The surface covered by the binder in this run was a broad patch of strands, loops and helices on a PucR family transcriptional regulator from Paeniclostridium sordellii. The binder, a 67-residue miniprotein, was modelled with a strand lying among the target's strands and helices on either side. All structures and outcomes here were computed, and none was confirmed by experiment.

Target sequence: SKSKFTSCINFKNGLLILITYNDINRSKVNKTIEFYIDLLKDNVTDYIIGVSDNYIPMTSCKNAINQALLSCKSYSLNNNSIIHYSSLGIYSLMINFKDFDEFRELYSSIIDPIKKYDSENNSDLLQTLISFVNNDGDFKKVSKELFQHENTVRYRILKIRALLNLEKSHIEFFEKISIGIKLHKIYNN

Starting binder: MERYILEVLYIMDRDGNPLWKKWDDDPPDDDFDDEEWLALFYRNNSRDEEDDTPPILRALRRARRRR

Each trial edited the template, meaning the best design so far, and was compared with it.

Trial 1 made Y4K+I5Y+F32S, and the modelled interface held about level. Binder Y4 had rested against target K4 and M58, whereas the lysine formed a salt bridge with target D23 and backbone hydrogen bonds with Y21 and M58. The new Y5 kept the isoleucine's neighbours and also hydrogen-bonded to target D23, while S32 gave up only a glancing contact. The extra polar bonds brought no net gain, and the template stayed.

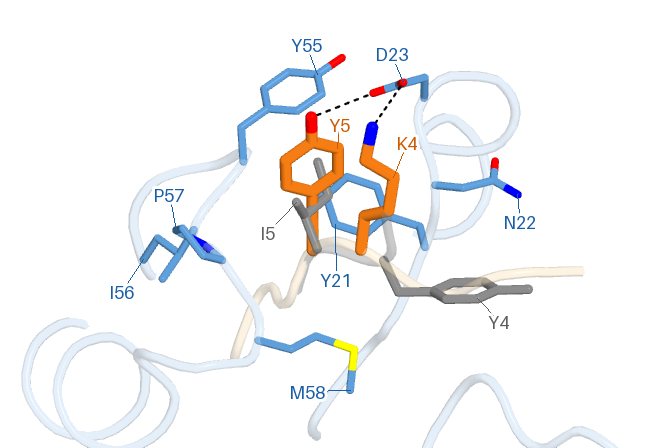
I5Y and Y4K near target Y21, D23, Y55 and M58, with old side chains gray, new ones orange and target residues blue. Only one of the repeated predictions is pictured each time, with dashes for its possible hydrogen bonds; some don't hold up in repeat predictions, and the text doesn't count them.

In trial 2, R3F+R14K+A63L came out ahead in the prediction. Binder R3 had only grazed the target, but phenylalanine settled against target K4, F5, T20, Y21, N22 and M58. L63 reached target Y47, which alanine had not. K14 kept its backbone bond to target D46 but lacked the arginine's salt bridge there and its hydrogen bond to Y75. Added nonpolar contact may have outweighed those losses, though no edit was tested alone. All three entered the template.

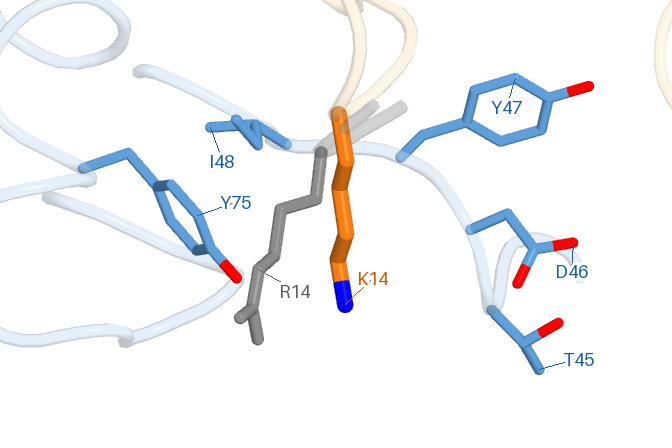
R14K beside target D46, Y47, I48 and Y75.

L40A+R62M, in trial 3, left predicted binding essentially unchanged. Alanine lost the contact between binder L40 and target I9, and neither arginine nor methionine at position 62 engaged the target steadily. The leucine's contact therefore seemed dispensable. Neither edit was kept.

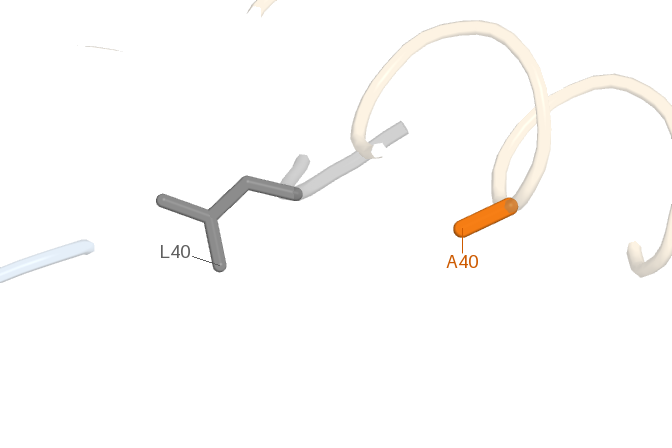
L40A, with the old binder laid onto the new pose and no target residue close enough to draw.

Trial 4 introduced I5Y+V8I+W37F, and the modelled interface improved. Binder I8 kept the valine's contacts with target A64, I65 and A68, and its extra carbon extended to L18, plausibly filling spare room in a hydrophobic pocket. Y5 lay against target Y21, Y55 and I56. F37 retained target F11, K62 and I65 but lost L16. Since I5Y had also been part of a neutral trial, V8I was an attractive but unproven explanation. The three edits were carried forward.

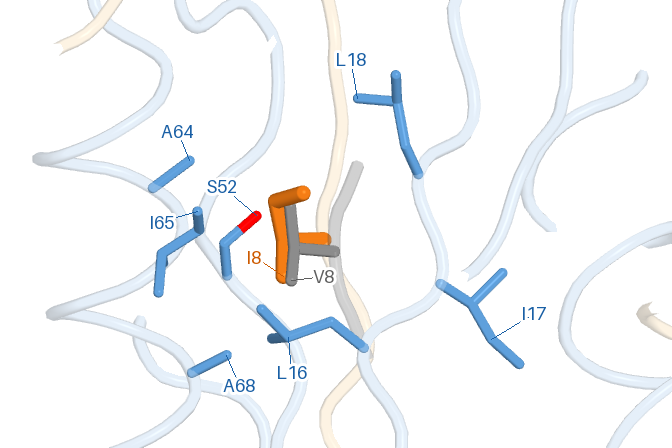
V8I among target L18, S52, A64, I65 and A68.

With W20F+F37L+F41V, trial 5 fell far behind in the prediction. Binder F41 had spanned target S7, C8, I9, L16 and L18, and valine reached only L18. L37 lost target F11 while picking up C61, and F20 found target L15. Shrinking two aromatic side chains on the same helix probably left this hydrophobic patch underfilled. The edits were discarded.

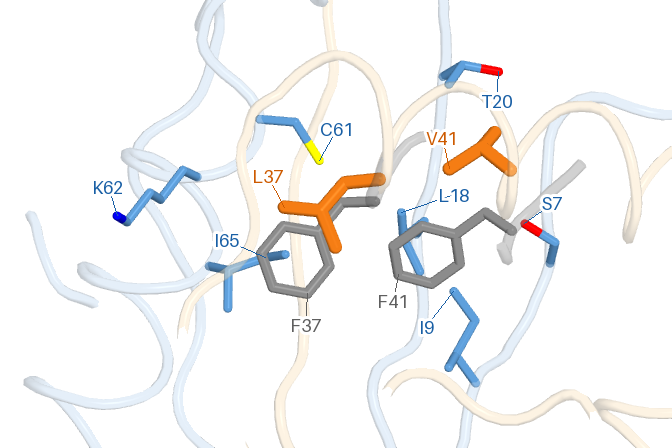
F41V and F37L facing target S7, I9, L18, C61 and I65.

Trial 6 tested I11V+M12I+P18G, which was predicted to diminish binding. Binder V11 lost side-chain contact with target L15 and Y47 while gaining L40, and I12 added target I48 to its contact with C72. Glycine removed the proline's contact with target N13. A smaller strand residue and a more flexible loop may both have cost something, and the template stood.

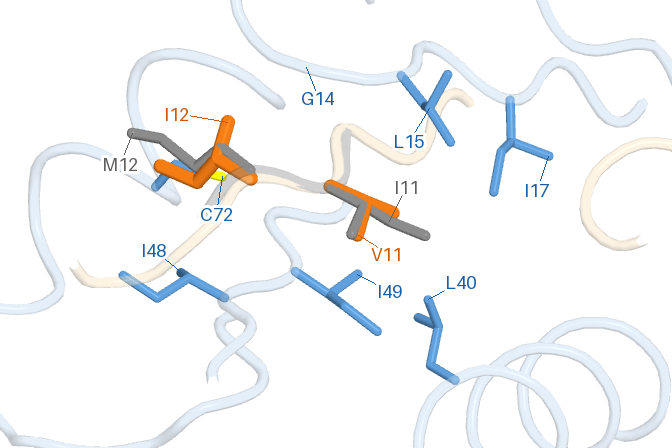
I11V and M12I near target L15, L40, I48, I49 and C72.

The edits of trial 7 were Y5R+N44D, and the modelled interface deteriorated sharply. Binder R5 hydrogen-bonded to target N54 but left Y55 and I56, and the neighbouring binder residues Y4 and L6 lost backbone bonds to target M58 and I56. D44 also lost the asparagine's hydrogen bond to the target C8 backbone. Arginine appeared to unsettle this end of the strand, and both edits were dropped.

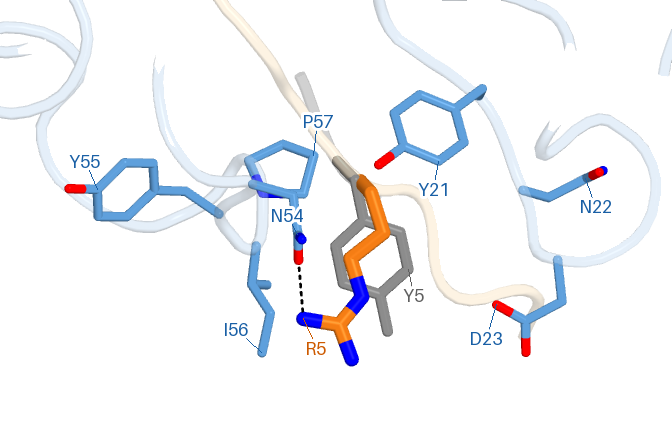
Y5R beside target Y21, N54, Y55 and I56.

Trial 8 combined L9N+M12R+W20H and came out far behind in the prediction. The binder adopted a different pose. Its L9 had paired with the target I17 backbone and touched I33 and V51, whereas N9 bonded to K12 and I48. R12 moved from target I48 and C72 to T45 and D46, and H20 met target N13. Polar side chains at these hydrophobic sites probably disfavoured the original strand alignment. Nothing was kept.

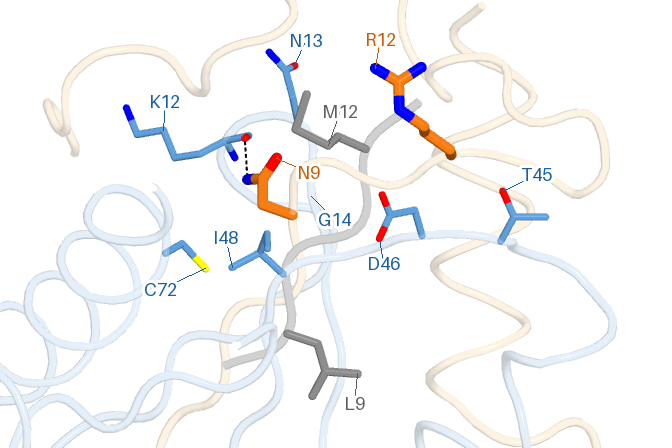
L9N and M12R near target K12, T45, D46 and I48, with the old binder laid onto the new pose.

In trial 9, L6M+I8Y+M12F was predicted to diminish binding greatly. Binder L6 had sat among target L18, I56, M58 and C61, I8 in the adjacent pocket, and M12 against C72. The variant could not be placed reliably, so its contacts offered no explanation. Crowding was a reasonable guess, especially with tyrosine in a pocket that had accepted valine and isoleucine. The template remained.

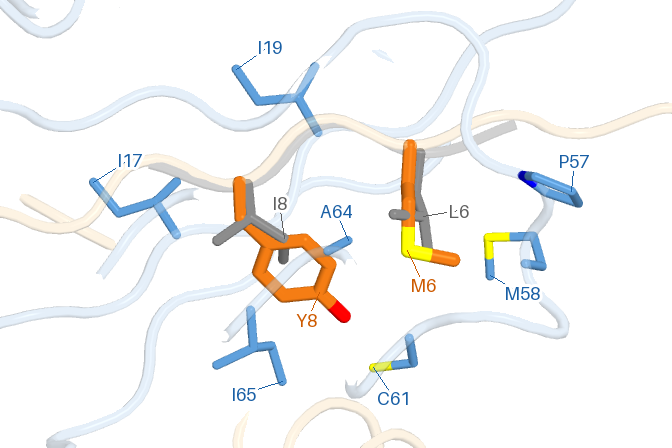
I8Y and L6M near target M58, C61, A64 and I65.

D24L+R64S followed in trial 10, and the modelled interface deteriorated markedly. Binder L24 gained a contact with target N10. R64 had lain along target L40 and K41, despite the lysine's like charge, and bonded through its backbone to N43; serine merely brushed N43. Losing the arginine's long reach may have mattered, though exposing a leucine in place of aspartate could also have contributed. The pair was set aside.

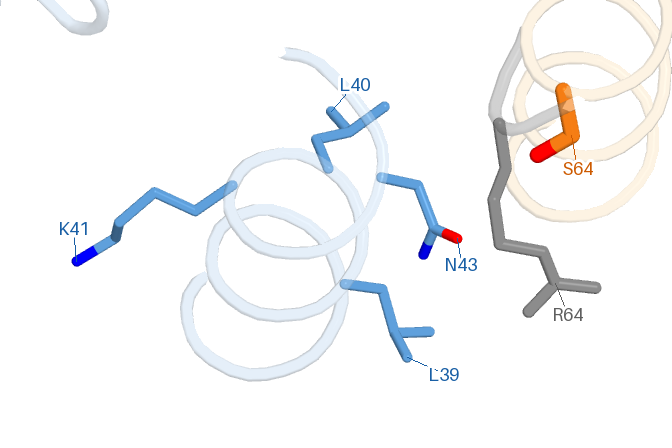
R64S near target L39, L40, K41 and N43.

Trial 11, F3N+F41K+R66Y, came out behind in the prediction. Binder N3 only skimmed the target loop where phenylalanine had nestled, and K41 held none of the contacts of F41. Position 66 had little contact before or after. As in trial 5, replacing F41 accompanied a loss, consistent with that site needing a large nonpolar ring. The edits were not retained.

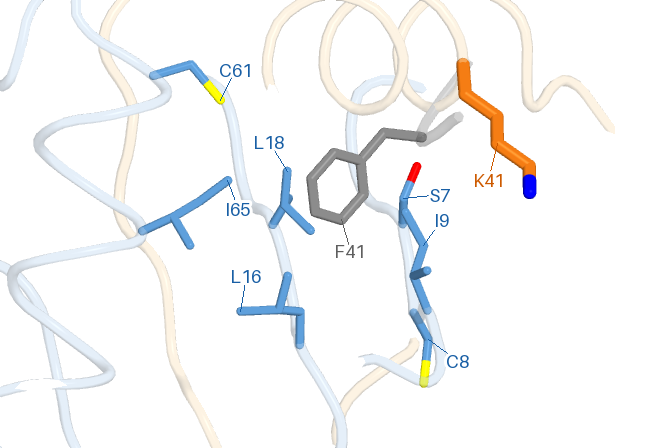
F41K facing target S7, C8, I9, L16 and L18.

For trial 12 the edits were L9I+Y10R+L38K, and predicted binding dropped steeply. Binder R10 preserved many of the tyrosine's contacts but carried a charge in among target L16, A68, L69 and C72. K38 likewise put a charge beside target M58 and C61, while I9 exchanged target V51 for I17. The cost of stripping water from charged groups may explain what the similar contacts did not. The template was unchanged.

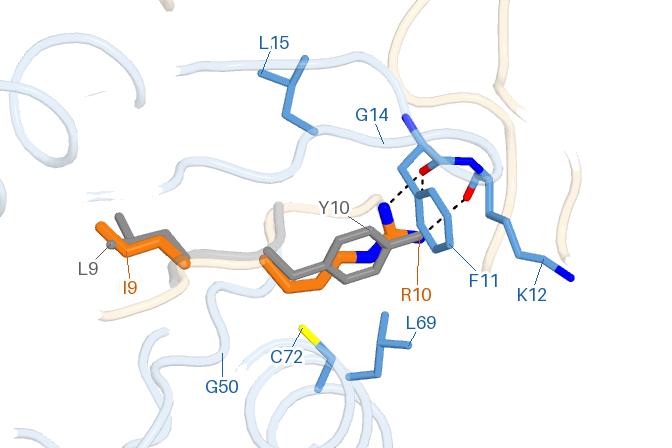
Y10R and L9I near target F11, G50, L69 and C72.

Trial 13 applied Y5R+I56A+R64W and landed far behind in the prediction. The pose shifted, and binder R5 again traded target Y55 and I56 for N54, with the same neighbouring backbone bonds lost as in trial 7. Binder I56 had covered target T6, S7, C8, I17 and Y36, all of which alanine relinquished. W64 found no lasting partner, suggesting that bulk alone could not replace the arginine. All three were rejected.

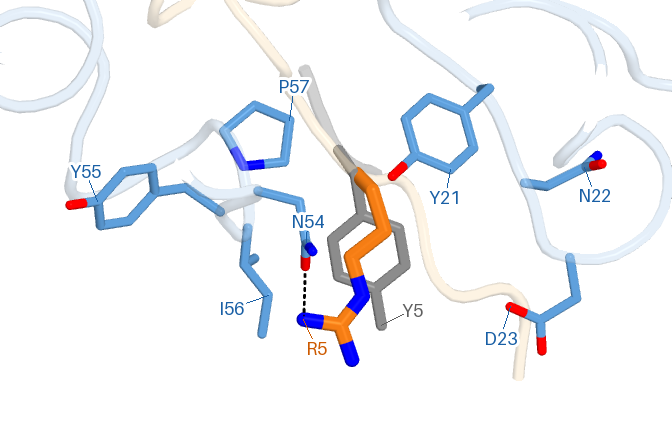
Y5R near target Y21, N54, Y55 and I56.

Under L19Y+F32W+L40V, in trial 14, the modelled interface deteriorated. Binder L19 had touched target G14, L15 and Y47, but tyrosine turned to V44 and hydrogen-bonded to the backbone of T45 and D46. W32 remained marginal, and V40 still touched target I9. Because position 40 had tolerated alanine, the rearrangement at position 19 seemed the likelier cause. The template stayed.

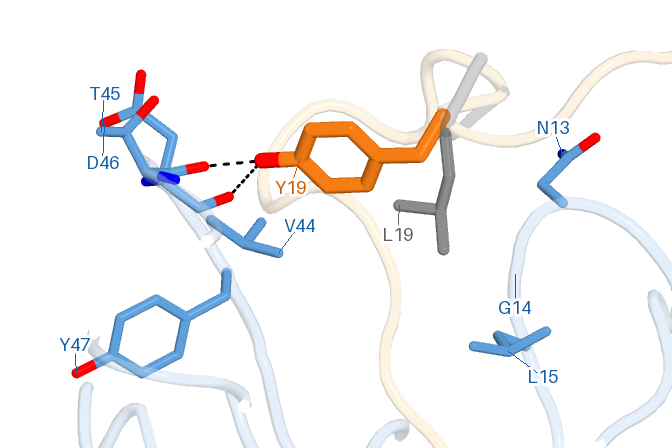
L19Y among target G14, L15, V44, T45 and D46.

Trial 15 brought P55E+A59R, which was predicted to boost binding. Binder A59 had scarcely reached target L15, whereas arginine lay along C8 and L15 and hydrogen-bonded to N10. Its long aliphatic stem and polar tip suited this mixed surface. E55, like the proline, only grazed target C8, so the contacts pointed to A59R without isolating it. Both edits joined the template.

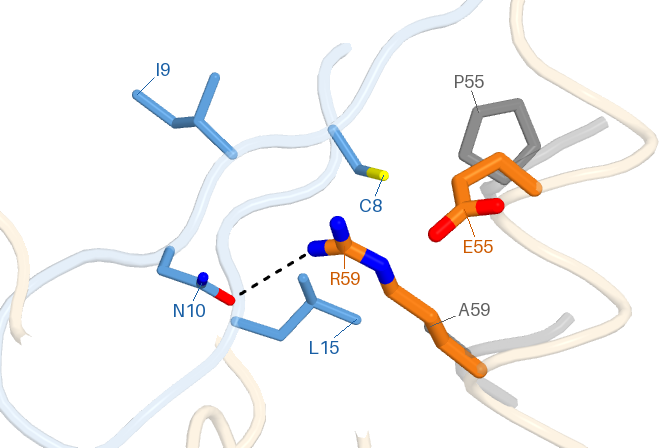
A59R and P55E near target C8, N10 and L15.

In trial 16, Y5H+R59N came out well behind in the prediction, a large loss. Binder H5 kept target Y21 and Y55 but lost I56. The shorter N59 still touched target L15 but missed C8 and the hydrogen bond to N10. Either change could have been responsible, and neither was adopted.

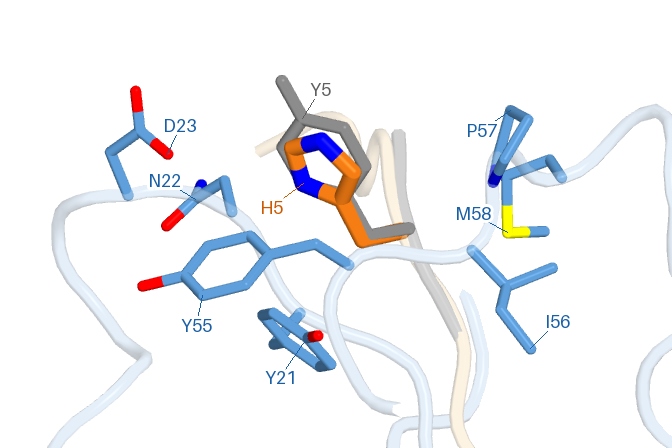
Y5H beside target Y21, Y55 and I56.

The best design overall was the template from trial 15, carrying R3F+I5Y+V8I+R14K+W37F+P55E+A59R+A63L. It came out far ahead of the start in the prediction, with a confidently modelled interface.

Final binder: MEFYYLEILYIMDKDGNPLWKKWDDDPPDDDFDDEEFLALFYRNNSRDEEDDTPEILRRLRRLRRRR

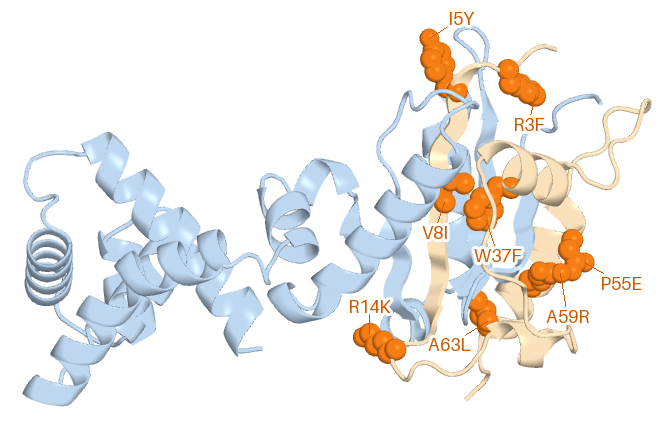
The final complex, with the target pale blue, the binder pale orange and side chains that differ from the start as orange spheres.

Although edits were always tested in groups, the predictions favoured a consistent picture. The binder's strand, positions 4 to 12, carried the interface through backbone pairing on both sides and mostly hydrophobic side chains. It did best with leucine at 6 and 9, isoleucine at 8 and 11, tyrosine at 10 and methionine at 12. Position 5 accepted isoleucine or tyrosine, both of which reached target Y55 and I56.

Around the strand, the predictions favoured phenylalanine at binder positions 3, 37 and 41, aliphatic residues at 19, 38, 56 and 63, and arginine at 59 and 64, where a long side chain could lie along the target's surface. They argued against charged or strongly polar residues in the strand's hydrophobic sites, oversized rings at 8 and 12, and smaller side chains at 41 and 56.